The surface this binder covers is a helical patch on the target, a DUF2493 domain-containing protein, and it mixes charged, greasy and small residues.

Target sequence: MKVIVAGSRGITDYELIRTALDEARNRGLNITAIVDGMARGIDCLASRYATENGIDNIRVAADWKRYGKGAGILRNEQMAEIADALIAVWDGKSPGTLHMIECAKAKGLKNISIISVDKGIKTTTLLAGGNE

Lys69 and Arg66 bring positive charge and Glu77 and Glu102 negative. Ile73, Leu74, Pro95 and Leu98 are greasy, Tyr67 and His99 add aromatic rings, and Gly70, Gly72 and Gly96 leave room for close approach. The binder is a nanobody, which reaches this patch with its three CDR loops; residues are numbered sequentially along each chain.

Starting nanobody: QVQLVESGGGLVQVGGSLRLSCVVSGSIFRGYYTGWYRQAPGKRREMVADILYLDNTDYAGSVKGRFTISRDNAKKTSYLQMNNVKPEDTGVYYCRLIRGGDYWGQGTQVTVSS

The predicted pose of the binder on its target:
């Protein structure tokens, strides 16, 4: 599976991402590539995880020069076109992370996991359409 | 197919007001970018105002406090309210939408006269 890892730029907890991805792999999810949008925070941590675990890392850059502020919208849509699943780490506020979740839903990705972080408290929500 | 149609351009006197509209043909979209750009003769097209995601607005410094961007998702329309216009506001105004692609209108002329 190609798995998008996306999240709020203010979340820098590597153990959160490592644990989530390790648990998914331990449950039998075959992660063949990690897809990220090259943002700060969660995206960089996902790229680090891919490197440390010998997993391919597909990085999708926004073309800020061509599209300006709309570049993030097109980048998220591109990620949803190439991936099979999403792991999102969301502070409940980031509109970019919300948009990534909505792109994954609209494309019909079968595995969508949302890790909500509110005041240091972590909650995981699994959306319908999993492999099970 | 997405099409954008601007309207409301024309001649306006210095200090006057004008309201531009951009109607989108197609499905209602959430989480899209919409913007107004302008191009004066011999100059590059520049952003004037835009709206991103959850109605986060931004403005070029030269129009802050004078222009207001808004949108009505039910009518699939964006608006640029131009108040206290100046000669440097003269140009062709284009609307832009980014959602599943990058779309531009054909432009509407605004001419500020004294």
């Amino acid at each position: 599976m190609k798995v998008i890892v996306a999240g709020s730029r203010g979340i820098t907890d590597y153990e959160l991402i490592r644990t989530a991805l390790d648990e998914a792999r331990n449950r039998g999810l075959n992660i063949t590539a990690i897809v990220d949008g090259m943002a700060r925070g969660i995206d960089c941590l996902a790229s680090r995880y891919a490197t440390e675990n010998g997993i391919d890392n597909i990085r999708v850059a926004a073309d800020w020069k061509r599209y300006g502020k709309g570049a993030g919208i097109l980048r998220n849509e591109q990620m949803a076109e190439i991936a099979d699943a999403l792991i999102a780490v969301w502070d409940g506020k980031s509109p970019g992370t919300l948009h990534m979740i909505e792109c994954a839903k609209a494309k019909g990705l079968k595995n969508i996991s949302i890790i909500s972080v509110d005041k240091g408290i972590k909650t995981t929500t699994l959306l319908a359409g999993g492999n099970e | 197919q997405v099409q954008l149609v601007e309207s409301g351009g024309g001649l306006v006197q210095v200090g006057g007001s004008l309201r531009l509209s951009c109607v989108v043909s197609g499905s209602i979209f959430r989480g899209y970018y919409t913007g107004w750009y302008r191009q004066a003769p011999g100059k590059r097209r520049e952003m004037v105002a835009d709206i991103l995601y959850l109605d986060n607005t931004d403005y070029a410094g030269s129009v802050k406090g004078r222009f207001t961007i808004s949108r009505d998702n039910a009518k699939k329309t964006s608006y640029l309210q131009m108040n206290n216009v100046k000669p440097e506001d003269t140009g062709v105004y284009y609307c832009r939408l980014i959602r599943g692609g990058d779309y531009w209108g054909q432009g509407t002329q605004v001419t500020v006269s004294s």

Both the structures and the binding effects described here are computational predictions, not laboratory results. Each design was compared with the template, meaning the best design up to that point.

### Design 1: Y53F/I98V

In the template, the binder's Tyr53 (CDR2) lay against the target's Ile73, Pro95, Gly96 and His99, while Ile98 (CDR3) packed on Gly70 and Leu74. The paired swap is expected to reduce affinity greatly, so the template stayed. The model could not place either new side chain with confidence. Phe53 lacks tyrosine's hydroxyl and Val98 is smaller than isoleucine; either loss may have mattered.

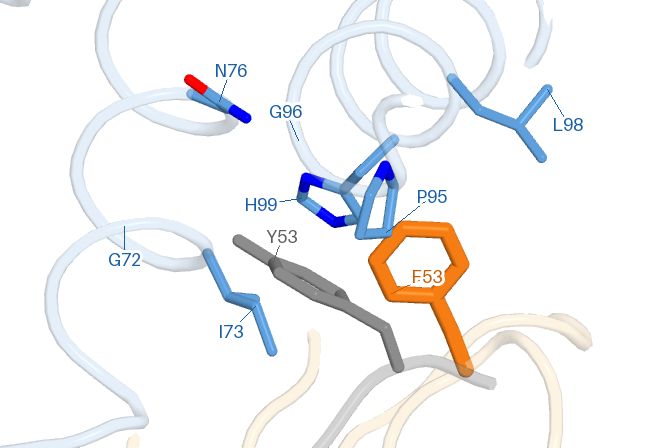
Close-up of Y53F, with the old side chain in gray, the new one in orange and target residues Ile73, Pro95, Gly96 and His99 among those in blue. Each close-up shows one of several predicted models, with close polar atoms joined by dashes; only those that persist from model to model count as bonds in the text.

### Design 2: G31L/G100H

Gly31 (CDR1) only grazed the target's Ile73 and His99. Gly100 (CDR3) made a backbone hydrogen bond to Glu77. Predicted affinity was higher with both swaps, and they became part of the template. His100 kept the backbone bond and also packed on Glu77, probably because it has a side chain to offer where glycine has none. Leu31 found no steady contact. Elsewhere, the binder's Tyr32 gained a hydrogen bond to Glu102, and Asn56 gained hydrogen bonds to Lys69, one through its backbone.

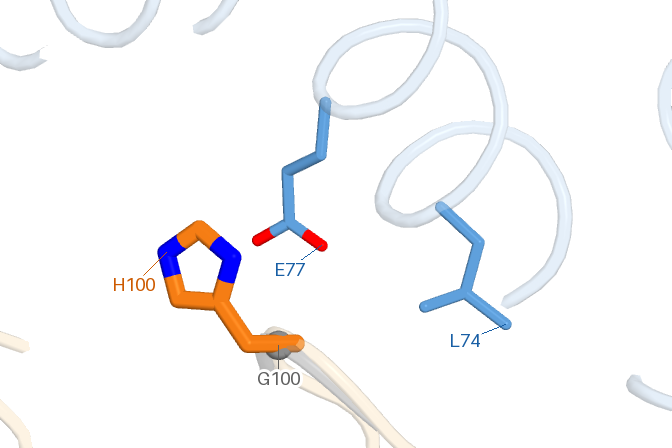
Close-up of G100H beside target residues Leu74 and Glu77.

### Design 3: L52N/Y53W

Both positions are in CDR2. Leu52 packed on the target's Lys69 and Ile73, next to Tyr53 on Ile73, Pro95, Gly96 and His99. Predicted affinity was far lower, and neither swap was kept. No reliable placement emerged for the new side chains. Polar Asn52 is a likely poor match for Ile73, and Trp53 is bulkier than tyrosine, but the pair cannot be separated.

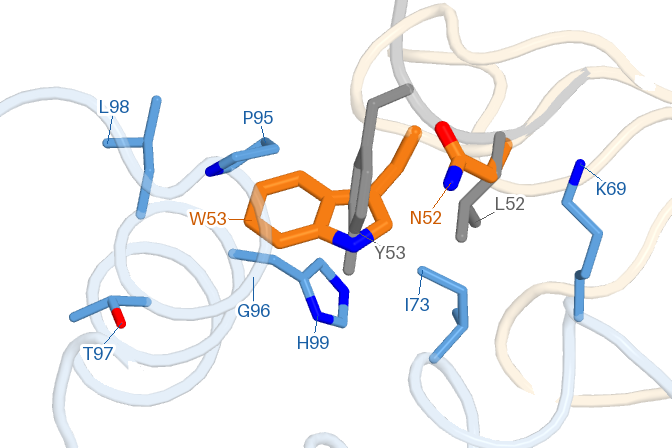
Close-up of L52N and Y53W, laid onto the earlier design's pose, near target residues Lys69, Ile73, Pro95 and His99.

### Design 4: L52I/Y53R

The same two side chains were exchanged again, this time for a close relative of leucine and for a long, positively charged residue. The design is expected to reduce affinity, though less drastically than the previous one, and the template was unchanged. Ile52 and Arg53 touched the same target residues as before, and Leu31 and Leu54 gained greasy contacts. However, Tyr32 lost its hydrogen bond to Glu102 and Asn56 its backbone bond to Lys69, and those polar losses may explain the drop.

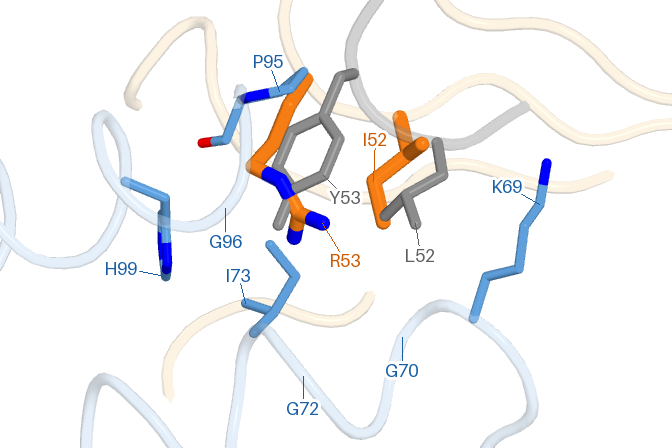
Close-up of L52I and Y53R near target residues Lys69, Ile73, Pro95, Gly96 and His99.

### Design 5: L52V/H100L

Leu52 still packed on Lys69 and Ile73, and His100 on Glu77, to which its backbone also bonded. Predicted affinity was essentially unchanged, and the template stayed as it was. Val52 and Leu100 reproduced all of those contacts, in keeping with one greasy residue replacing another at 52. Yet Asp50 lost its salt bridge with Lys69 and Asn56 its backbone bond there, and the contacts do not show what offset this.

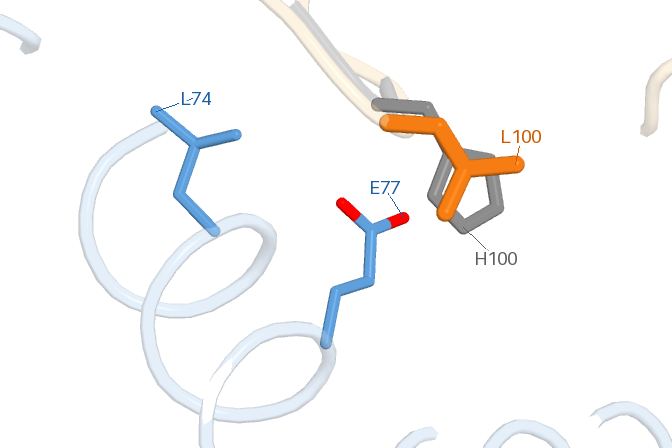
Close-up of H100L beside target residues Leu74 and Glu77.

### Design 6: Y32H/D102E

Tyr32 (CDR1) packed on the target's Ile73 and His99 and hydrogen-bonded to Glu102. The binder's own Asp102 (CDR3) packed on Tyr67. This pair is expected to reduce affinity severely, and it was dropped. Neither replacement could be placed with confidence. Histidine has a smaller ring than tyrosine, which may weaken the packing; the part played by Glu102 of the binder is unclear.

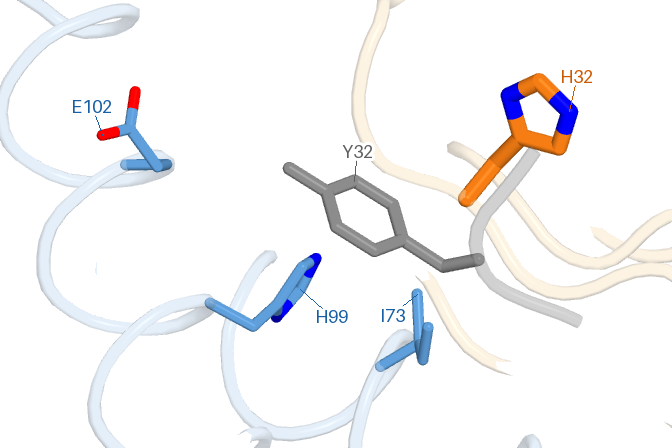
Close-up of Y32H near target residues Ile73, His99 and Glu102.

### Design 7: I98Q/G101Y

Ile98 sat in a mostly greasy spot, against Tyr67, Gly70 and Leu74 of the target. Its CDR3 neighbor Gly101 came only lightly near Leu74. With both swaps, predicted affinity was much lower, and the template carried on without them. The modelled interface lost its definition at both sites. Polar Gln98 probably suits greasy Leu74 poorly, while Tyr101 puts a large ring where there had been no side chain.

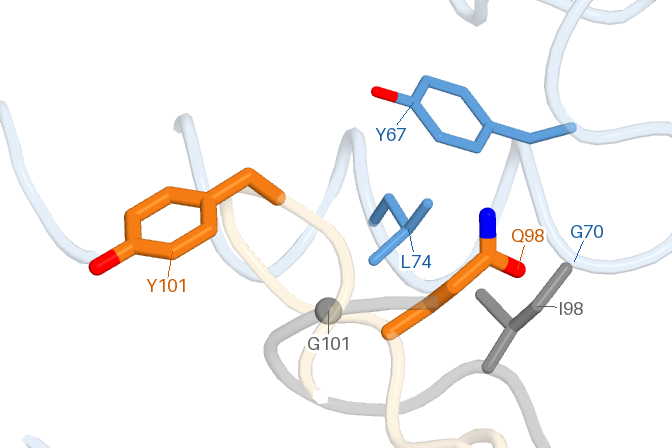
Close-up of I98Q and G101Y near target residues Tyr67, Gly70 and Leu74.

### Design 8: D50G/D102E

Asp50 (CDR2) formed a salt bridge with the target's Lys69, and Asp102 packed on Tyr67. A large fall in affinity is predicted for this design, so both aspartates stayed in the template. Here the new contacts could be read: Glu102 of the binder kept Tyr67 and added a salt bridge with Arg66, whereas Gly50 held nothing steadily. Leu52 and Tyr53 also came away from Ile73. Losing the negative charge facing Lys69 is a likely contributor.

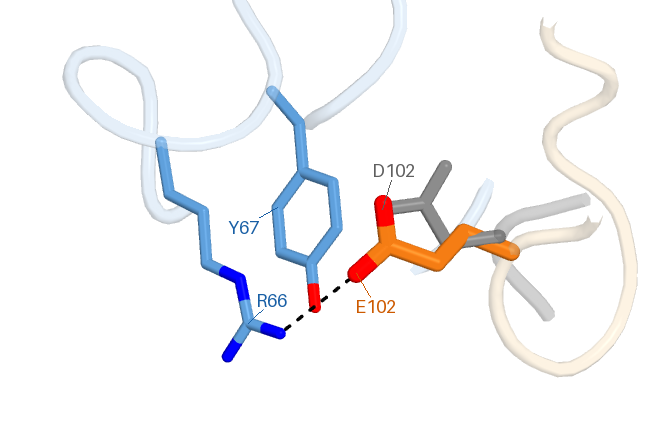
Close-up of D102E near target residues Arg66 and Tyr67.

### Design 9: L52Q/Y53Q

Leu52 was on Lys69 and Ile73, and Tyr53 on Ile73, Pro95, Gly96 and His99. Two glutamines are expected to reduce affinity by a wide margin, and the template was retained. Neither could be modelled in a trustworthy position. Glutamine is polar and has no ring, so it probably replaces the greasy and aromatic packing poorly.

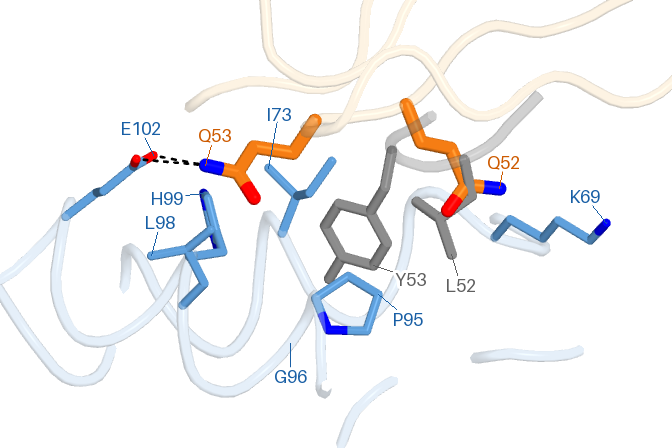
Close-up of L52Q and Y53Q near target residues Lys69, Ile73, Pro95, Leu98 and His99.

### Design 10: Y33P/G101L

Tyr33 (CDR1) packed on the target's Lys69 and Gly70; Gly101 made its slight approach to Leu74. Predicted affinity was far lower, and neither swap went forward. The new residues had no dependable pose. Proline lacks tyrosine's aromatic ring and is more rigid, a plausible reason for trouble at 33, although Leu101 may have contributed.

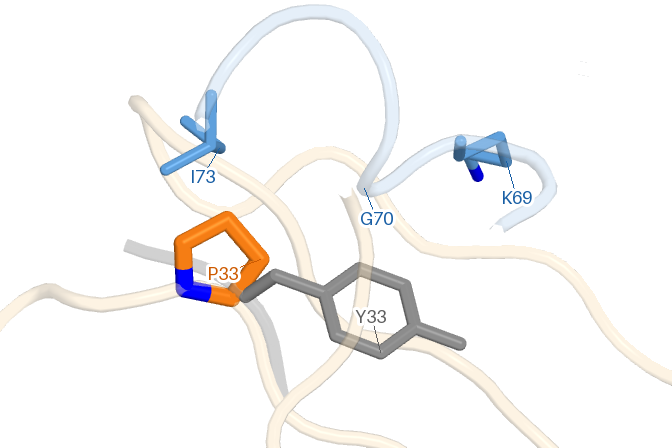
Close-up of Y33P, laid onto the earlier design's pose, near target residues Lys69, Gly70 and Ile73.

### Design 11: N56D/H100L

Asn56 (CDR2) hydrogen-bonded to Lys69, partly through its backbone, and His100 both packed on and backbone-bonded to Glu77. The combination is expected to reduce affinity, and the template did not change. Asp56 formed a salt bridge with Lys69 but lost the backbone bond. Leu100 kept both contacts with Glu77, and Ile98 gained Ile73. These contacts do not clearly account for the result.

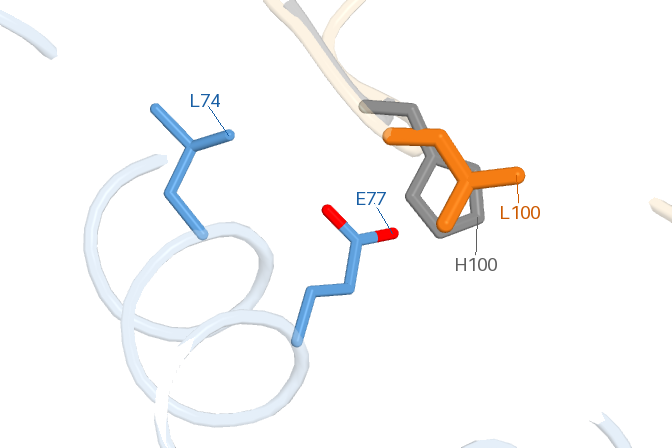
Close-up of H100L beside target residues Leu74 and Glu77.

### Design 12: T57E/D58W

In the template's model, Thr57 and Asp58, both in CDR2, came only lightly near Lys69; in the starting design Asp58 had formed a salt bridge with it. Predicted affinity was much lower with this pair, which was set aside. Both new side chains lacked a confident placement. Trp58 is bulky and cannot offer Lys69 a negative charge, a likely drawback that Glu57 evidently did not make good.

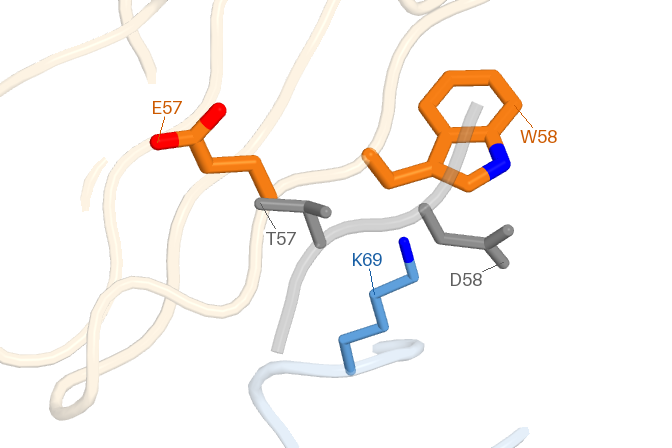
Close-up of T57E and D58W near target residue Lys69.

### Design 13: Y32S/G101V

Tyr32 packed on Ile73 and His99 and hydrogen-bonded to Glu102 of the target, while Gly101 skimmed Leu74. The design is expected to reduce affinity, and the template held. Ser32 kept only a faint touch on Ile73, and Val101 did no more than the glycine had. New hydrogen bonds from Tyr53 to the backbone of Pro95 and from His100 to Glu77 did not compensate. Serine is probably too small to replace the tyrosine.

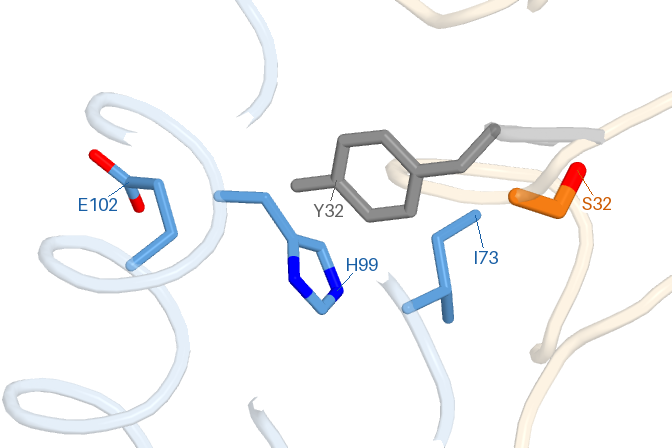
Close-up of Y32S near target residues Ile73, His99 and Glu102.

### Design 14: L54V/N56D

Leu54 (CDR2) had no steady contact with the target, and Asn56 hydrogen-bonded to Lys69. Predicted affinity was higher, and both swaps entered the template beside Leu31 and His100. Val54 still touched nothing steadily. Asp56 kept the backbone bond to Lys69, packed on it and added a salt bridge, so opposite charges offer a reasonable explanation, though L54V was not tested alone.

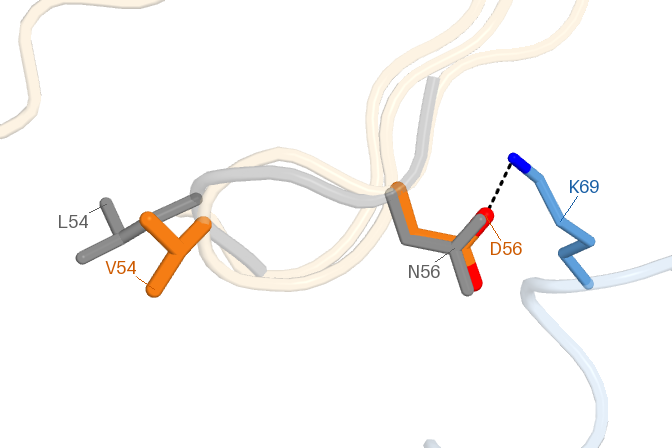
Close-up of L54V and N56D near target residue Lys69.

### Design 15: Y33S/R99L

Tyr33 packed on Lys69 and Gly70, and Arg99 (CDR3) formed a salt bridge with the target's Glu77. This pair is expected to reduce affinity sharply, leaving the template as before. No convincing pose was found for either replacement. Ser33 has no ring to pack, and Leu99 has no charge to pair with Glu77; both losses are plausible causes.

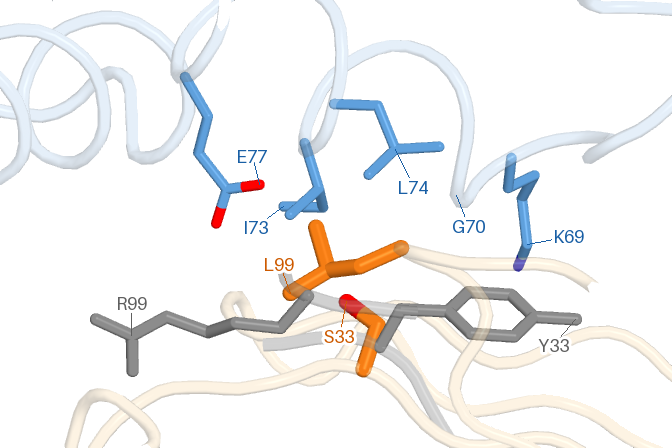
Close-up of Y33S and R99L, laid onto the earlier design's pose, near target residues Lys69, Gly70 and Glu77.

### Design 16: T34M/H100G

Thr34 (CDR1) had no steady contact, and His100 packed on Glu77 while its backbone bonded there. Predicted affinity was higher, so Met34 was carried forward and position 100 returned to its original glycine. Gly100 kept the backbone bond; Met34 touched nothing steadily. Leu31 now packed on Pro95, Leu98 and His99, while Tyr32 lost its listed contacts. The new greasy packing by Leu31 may outweigh that loss.

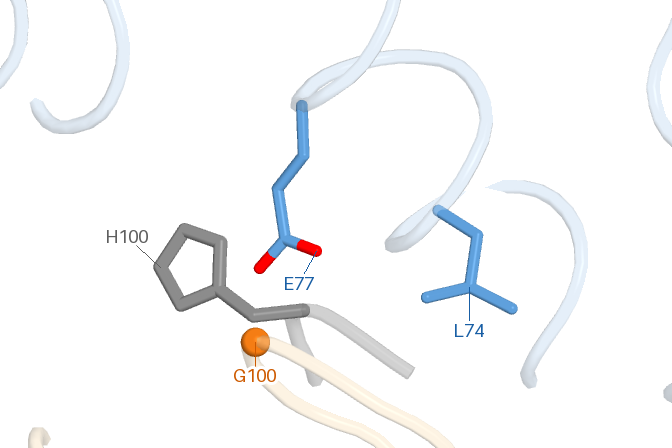
Close-up of H100G beside target residues Leu74 and Glu77.

### Design 17: Y32F/R96L

Tyr32 now barely reached Ile73. Arg96 (CDR3) hydrogen-bonded through its side chain to the backbone of Arg66 and packed on Tyr67. Predicted affinity was far lower, and the template was left alone. Neither new side chain had a reliable position. Leu96 cannot make the arginine's hydrogen bond, a likely part of the cause, but Y32F was not tested separately.

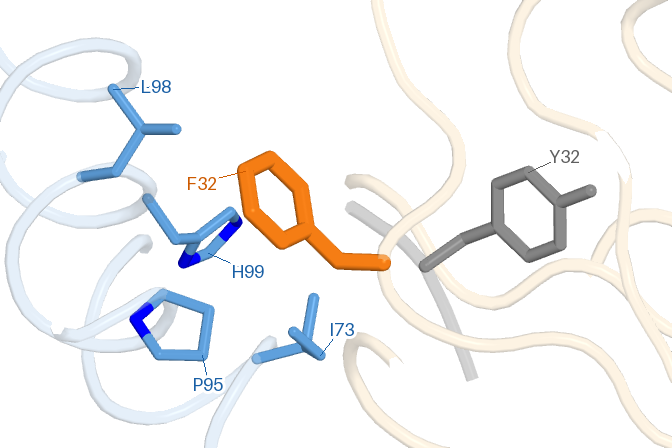
Close-up of Y32F near target residues Ile73, Pro95, Leu98 and His99.

### What this target wants from a binder

The best design was therefore the template from design 16. It differs from the start by G31L, T34M, L54V and N56D, and its predicted affinity is far higher.

Final nanobody: QVQLVESGGGLVQVGGSLRLSCVVSGSIFRLYYMGWYRQAPGKRREMVADILYVDDTDYAGSVKGRFTISRDNAKKTSYLQMNNVKPEDTGVYYCRLIRGGDYWGQGTQVTVSS

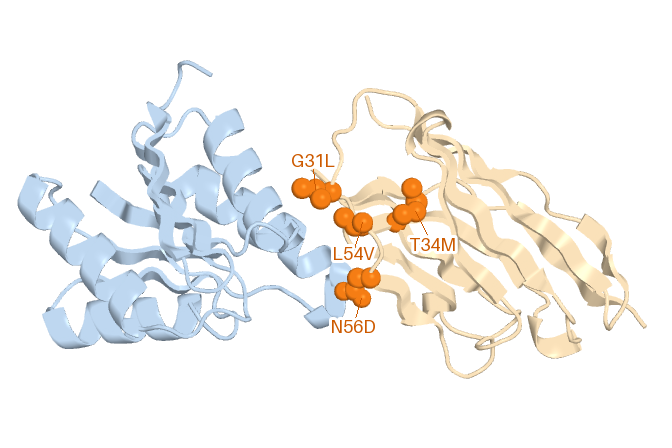
The whole final complex, with the target in pale blue, the binder in pale orange and the side chains that differ from the start as orange spheres.

The predictions favor negative charge around the target's Lys69: Asp50, Asp56 and Asp58 all form salt bridges with it in the final model. N56D appeared in one weaker and one stronger design, so its benefit may depend on its surroundings. At 52, keep a greasy side chain; valine was tolerated in one pairing, while designs with asparagine or glutamine fared far worse. Keep tyrosine at 53 and 33, since every design that replaced either was weaker, though always alongside another swap.

Leucine at 31 can cover Pro95, Leu98 and His99. Ile98 fills the greasy area around Ile73 and Leu74, and designs with valine or glutamine there did much worse. Arg96 and Arg99 are best kept for the Arg66 backbone and for Glu77 and Glu102. Retaining Asp102 is also the cautious choice, although its replacement was never isolated.

Position 100 is more forgiving, since its backbone bond to Glu77 survived glycine, histidine and leucine. Avoid adding side chains at 101: leucine, valine and tyrosine all appeared in weaker designs. Tyr32 is less certain: every design replacing it was weaker, yet the best one barely uses it.